The target is an HTH deoR-type domain-containing protein from Pseudomonadota.

Target sequence: MSKRTLTITLQPDWKAALRQAGRRASARSYQGEVLNFESPGVFFGRMTERRWALVRSLQGQGEISLRELARRVERDVKRVHEDVQELLELGLVERGEGGGVVCPFATVHIDMELRAAA

Starting nanobody, numbered sequentially along the chain: EVQLVESGGGLVEAGGSLRLSCVASGLISNIAVMAWFRQVPGQEREFVSHIEVSSGDTYYADSVKGRFTISRDNAKNAMYLQMNELKPDDTAVYYCAAVKLRRRGPGVLLQFFFWGQGTQVTVSS

Co-folded model of the target and the binder:
Amino acid sequence: MSKRTLTITLQPDWKAALRQAGRRASARSYQGEVLNFESPGVFFGRMTERRWALVRSLQGQGEISLRELARRVERDVKRVHEDVQELLELGLVERGEGGGVVCPFATVHIDMELRAAA
Amino acid sequence: EVQLVESGGGLVEAGGSLRLSCVASGLISNIAVMAWFRQVPGQEREFVSHIEVSSGDTYYADSVKGRFTISRDNAKNAMYLQMNELKPDDTAVYYCAAVKLRRRGPGVLLQFFFWGQGTQVTVSS
Repeated sequence: MSKRTLTITLQPDWKAALRQAGRRASARSYQGEVLNFESPGVFFGRMTERRWALVRSLQGQGEISLRELARRVERDVKRVHEDVQELLELGLVERGEGGGVVCPFATVHIDMELRAAA
Repeated sequence: EVQLVESGGGLVEAGGSLRLSCVASGLISNIAVMAWFRQVPGQEREFVSHIEVSSGDTYYADSVKGRFTISRDNAKNAMYLQMNELKPDDTAVYYCAAVKLRRRGPGVLLQFFFWGQGTQVTVSS
């Protein structure tokens, strides 16, 4: 698999997130994807522990059907389907050609700071 | 899917001027921001300036404010960086970047970065 990296940032101002993410680019023609959440509440509301577990189960595994994914994480298929739909919307996972699900990111880098109010 | 070609770099004496160009081609619809970054070997890329395509709004790093001016020609899909009062500290490879945006729900924004190959700027003392 090609090694893609998703960078997750937390910035109320998306242009500041852009400037932050661009500094991390490398000379190796980094073609980065950056997912910015405007607040901690938005981030933790969308990215739950169960959803992270799905991402972790998919990383490096190629395309997996929803039924197989549910079996691997020992969860109800309907609930896994709901979480996968959210992950698809966010862009953390993608549909494969066979109709299953794939996490295309070998690395998900989370670059966040919670600072005291200015 | 977006190709960026920088040009205009070179050798210039301190106090001189250079104008960099970046031409975008390919799937260039939905580019929201174009930007300049620069990099000295062994260091992270340093933000220089960006311009929003739709509004024309500009933003500059403190180190270049008042000396550099970013502009864009929508008809040519080109971005420019006018660099005046150049200093030896401005020596770097300058990279053009284009950024596409995609909303992923309320308060969630996905950014796709595309980079050029860079153009060398060398400022002699």

All structures and effects on binding described here come from computation, not from laboratory measurement.

Problem: Is the L109P variant better, worse or the same as the starting baseline for binding the target?

Solution: Far worse, by prediction, so the baseline stands. In CDR3, L109 rests against target W14 and forms a backbone hydrogen bond with N36 on a target strand. Proline loses both and only grazes E38. The pose shifts, and binder G107 loses its backbone bond to E38. Proline lacks an amide hydrogen, which probably disrupts pairing along the strand.

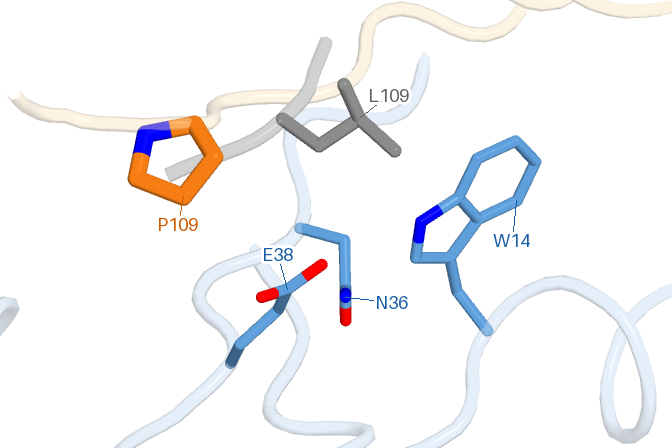
L109P beside target W14, N36 and E38, with the old side chain gray, the new one orange and target residues blue. Only one of the repeated predictions is pictured each time, with dashes for its possible hydrogen bonds; the text goes by what most predictions agree on, which may be fewer bonds.

Problem: How would you rate L110F+Q111L as a change to binding?

Solution: Beneficial, the prediction says, and this becomes the baseline. In CDR3, L110 touches only target L35, whereas F110 also reaches L6, E33 and G91. L111 gives up glutamine's hydrogen bond to the target W14 backbone but keeps the L18 contact and the backbone bond to V34. More hydrophobic side chains plausibly suit this largely nonpolar surface, though neither swap can be credited alone.

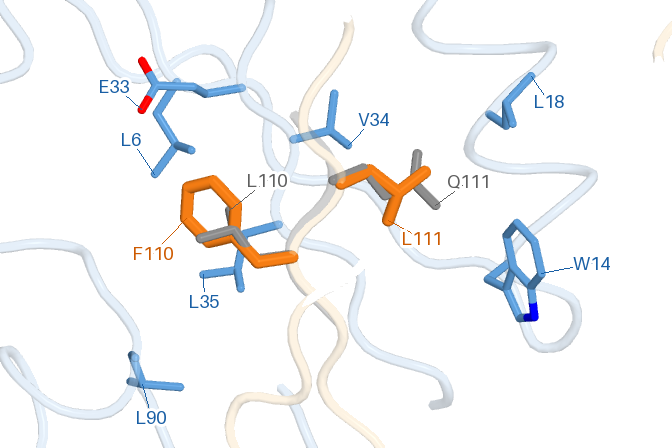
L110F+Q111L with target L6, W14, L18, E33, V34, L35 and L90.

Problem: Does F110L+L111E improve recognition of the target?

Solution: No, predicted recognition worsens, and both swaps are dropped. Leucine at 110 again touches only target L35. E111 retains the contacts with target L18 and V34 but sets a charge beside these nonpolar residues. Lost aromatic packing, the cost of burying a carboxylate, or both could be responsible.

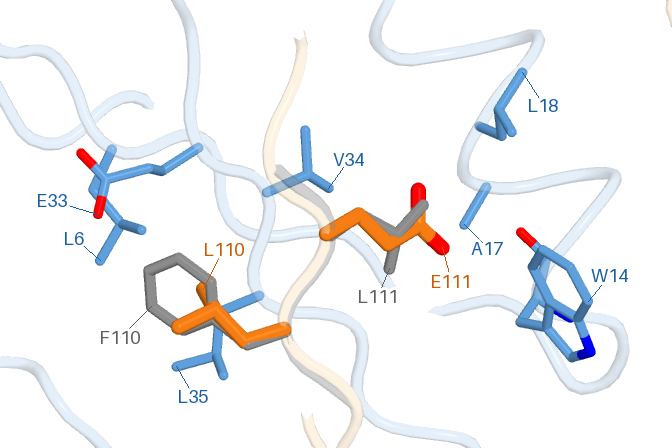
F110L+L111E with target L6, W14, A17, L18, E33, V34 and L35.

Problem: Does G105S make this nanobody a weaker binder?

Solution: No, predicted binding is about unchanged, so the baseline stays. G105 in CDR3 only skims target R46, while serine hydrogen-bonds to it. Neighbouring binder R104 gains bonds to the backbone of target L88 and E89 but loses contact with L35. Extra hydrogen bonds need not pay, since polar groups give up water to form them.

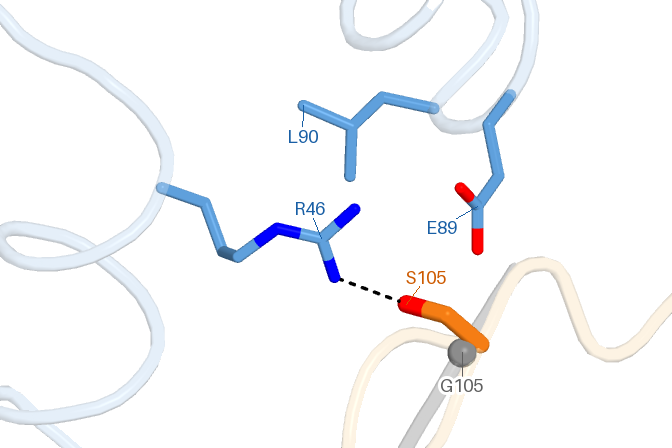
G105S near target R46, E89 and L90.

Problem: I'm deciding whether to order Y59I+F113Y. Does it bind better or worse than the baseline?

Solution: Worse; modelled binding drops, and the pair is set aside. In CDR2, I59 keeps tyrosine's contact with target R19 and adds K15, but binder H50 loses its hold on R19. In CDR3, Y113 preserves phenylalanine's contacts with target L18, A21, G22, G32 and V34 and adds a hydrogen bond to the L18 backbone. A hydroxyl may suit this nonpolar site poorly, but either swap could be at fault.

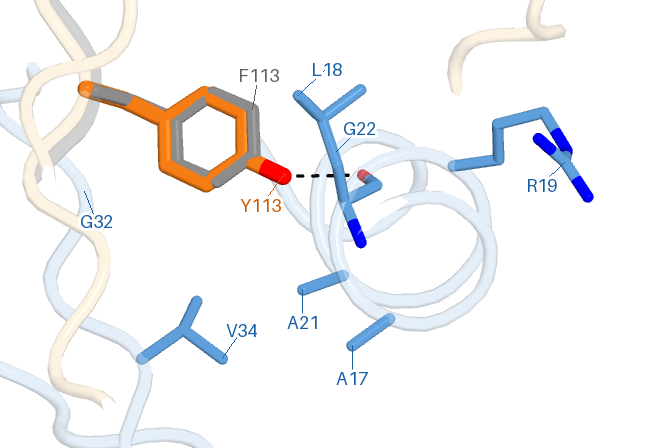
F113Y among target A17, L18, R19, A21, G22, G32 and V34.

Problem: Will G105T let the binder engage the target more strongly?

Solution: No, about as strongly in the model, and glycine stays. Threonine leans against target R46, which glycine hardly reaches, while binder R104 loses its packing on target L35 and L90. The gain and loss may offset each other.

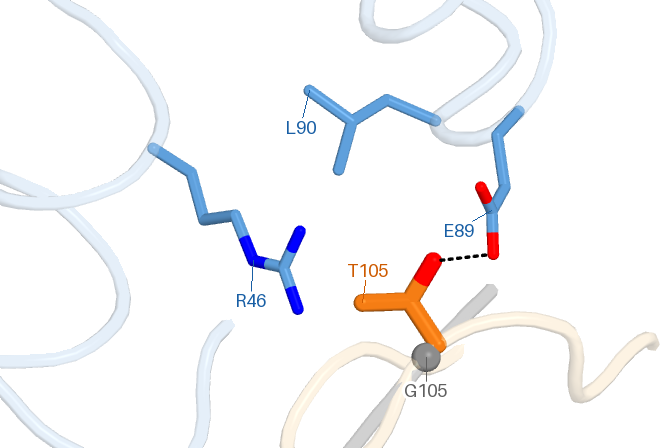
G105T near target R46, E89 and L90.

Problem: Is V33W+G107K better, worse or the same as the baseline?

Solution: Worse, as computed, so neither swap is kept. In CDR1, W33 adds target K15 to valine's contacts with W14 and L18, while binder H50 and E52 lose their packing on K15. In CDR3, K107 keeps the backbone bond to target E38 and lies against E38 and V42, without a salt bridge. The bulky tryptophan may displace its neighbours, though the lysine could also contribute.

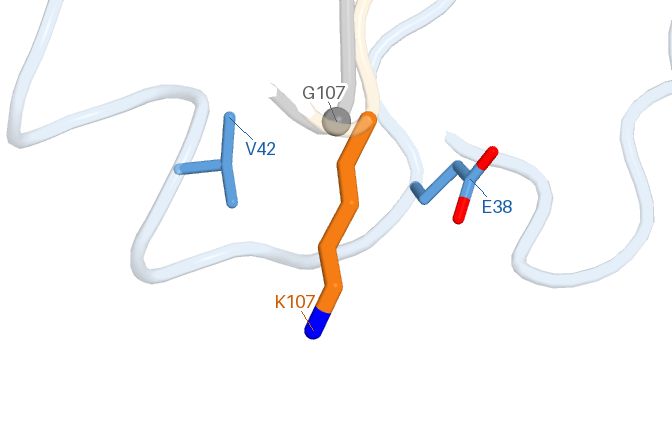
G107K beside target E38 and V42.

Problem: How would you rate G107A+L109I?

Solution: Most likely neutral, by prediction, and the baseline is unchanged. A107 keeps the backbone bond to target E38 and adds packing on E38 and V42. I109, like leucine, touches target W14 and bonds to the N36 backbone. These conservative swaps appear tolerable because the strand pairing and hydrophobic contact survive.

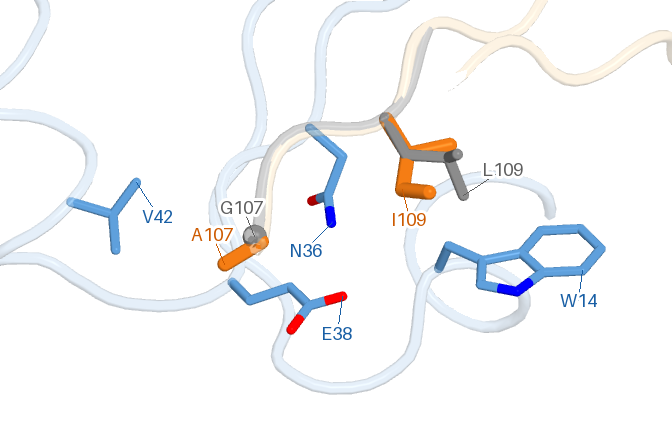
G107A+L109I with target W14, N36, E38 and V42.

Problem: Does L101Y improve recognition of the target?

Solution: No, predicted recognition is essentially unaffected, so leucine remains. Either side chain at this CDR3 position rests on target W14. The ring finds no new partner, suggesting that leucine already supplies the useful contact.

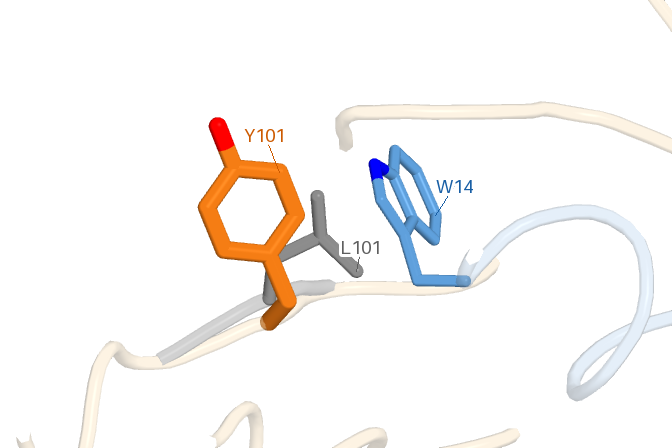
L101Y against target W14.

Problem: Does E52Y+L109P make this a weaker binder?

Solution: Yes, it is predicted to be far weaker and is discarded. Tyrosine removes the CDR2 carboxylate that forms a salt bridge with target K15, and proline replaces the leucine that meets W14 and N36. The model cannot place this variant reliably, so its contacts are unknown. L109P was very damaging alone and may be explanation enough.

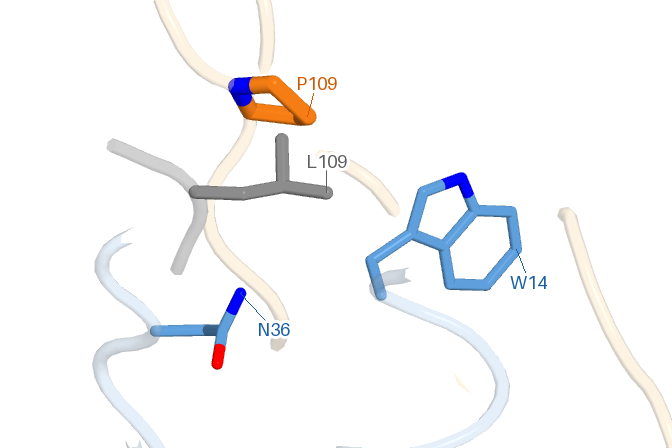
L109P with target W14 and N36, the variant superimposed on the baseline's pose.

Problem: Suppose I order E52F+F113P. Should it bind better or worse than the baseline?

Solution: Much worse, according to the model, and the baseline holds. F52 touches target W14 and K15 but cannot form the salt bridge. P113 makes no consistent contact, losing phenylalanine's packing and its backbone bond to target G32. Another proline in the paired strand is the likelier cause, although the swaps are not tested separately.

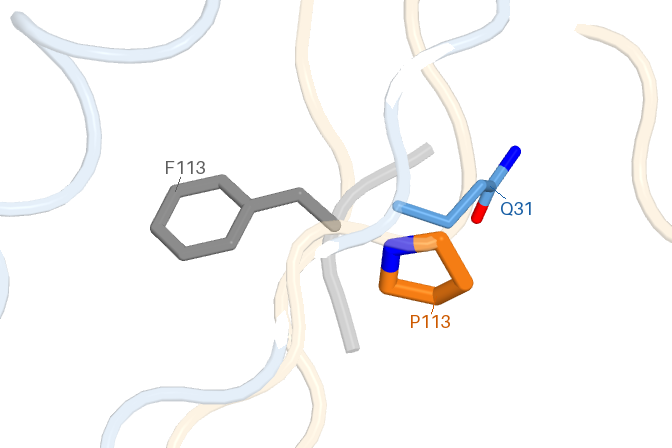
F113P near target Q31, with the old binder superimposed on the new pose.

Problem: Will F113L let the binder engage the target more strongly?

Solution: Yes, more strongly by prediction, making this the new baseline. L113 keeps the backbone bond to target G32 and packs on L18 and G32, but lets go of A21, G22 and V34. Binder L111 gains contact with target W14. The thinner packing at 113 does not explain the improvement; perhaps a smaller nonpolar side chain sits more easily between the target's helix and strand.

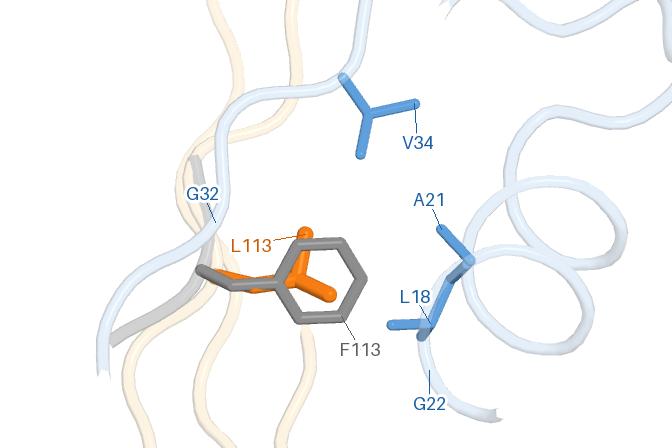
F113L among target L18, A21, G22, G32 and V34.

Problem: Is Y59M+G105S better, worse or the same as the baseline?

Solution: Better, as modelled, and both swaps are carried forward. Position 59 trades target R19 for K15, and S105 hydrogen-bonds to target R46 and touches E89. Binder H50 moves onto target W14, and framework E44 gains a salt bridge with target R24. G105S alone was neutral on an earlier baseline, so the flexible methionine or the combination may matter, but M59 is never tested alone.

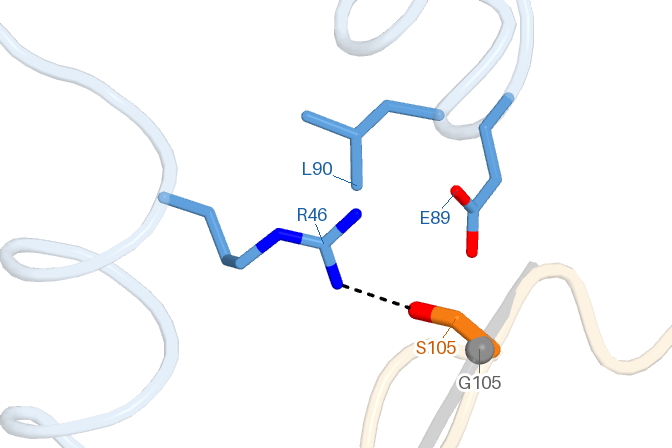
G105S with target R46, E89 and L90.

Problem: How would you rate G107V+F114M?

Solution: Harmful, the prediction indicates, so the pair is rejected. V107 loses the backbone bond to target E38 and only brushes N36, F37 and V42. In CDR3, M114 fails to hold phenylalanine's contact with target Q31. Binder E44 and R104 also lose polar contacts. Alanine and lysine preserved the bond at 107, so valine's branching may be awkward there, though both ends of the strand change together.

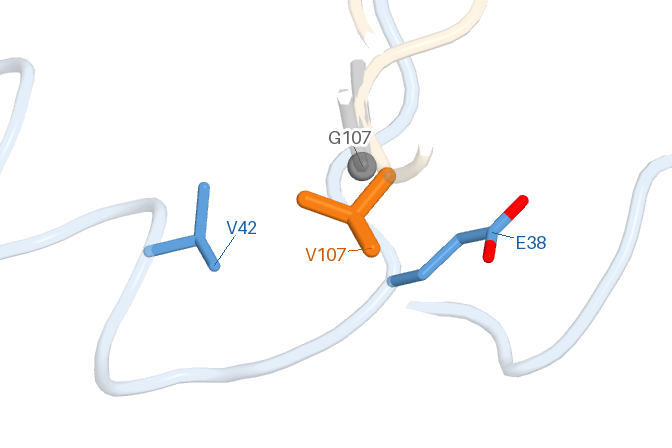
G107V near target E38 and V42.

Problem: Does V108I+L109A improve recognition of the target?

Solution: No, computed recognition is far worse, and the baseline stays. In CDR3, I108 keeps valine's contacts with target F37 and L90 and trades L35 for V42 and R46. A109 retains the backbone bond to target N36 but no longer reaches W14, which binder H50 and E52 also leave. Backbone pairing alone seems insufficient at 109, although I108 may share the blame.

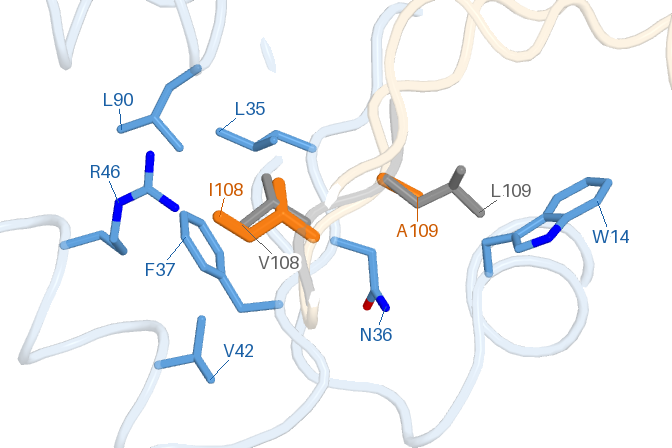
V108I+L109A with target W14, L35, N36, F37, V42, R46 and L90.

The best design carries Y59M+G105S+L110F+Q111L+F113L. It is predicted to bind far better than the start, and its interface is modelled with confidence.

Final sequence: EVQLVESGGGLVEAGGSLRLSCVASGLISNIAVMAWFRQVPGQEREFVSHIEVSSGDTMYADSVKGRFTISRDNAKNAMYLQMNELKPDDTAVYYCAAVKLRRRSPGVLFLFLFWGQGTQVTVSS

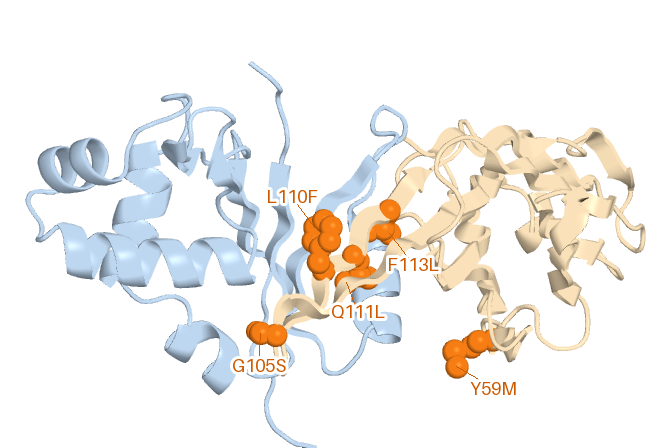
The final complex, with the target pale blue, the binder pale orange and side chains that differ from the start as orange spheres.

Above all, the predictions favor a CDR3 that pairs with the target's strand, through backbone bonds from binder 107, 109, 111 and 113 to target E38, N36, V34 and G32. Its side chains should be mostly hydrophobic: valine at 108 against target L35, F37 and L90, leucine or isoleucine at 109 against W14, and leucine at 113. Phenylalanine at 110 and leucine at 111 are favored as a pair, as are methionine at 59 and serine at 105. Glycine or alanine fits 107.

Around that strand, binder V33, H50, E52 and L101 gather on target W14, framework F37, F47 and W115 cover the adjoining helix, and E44 and R104 supply polar contacts.

The clearest thing to avoid is proline in the paired strand. On the evidence of combined swaps, the predictions also disfavor alanine at 109, a charge at 111, tyrosine at 113, valine at 107 and tryptophan at 33. Added contacts alone do not guarantee a better predicted binder.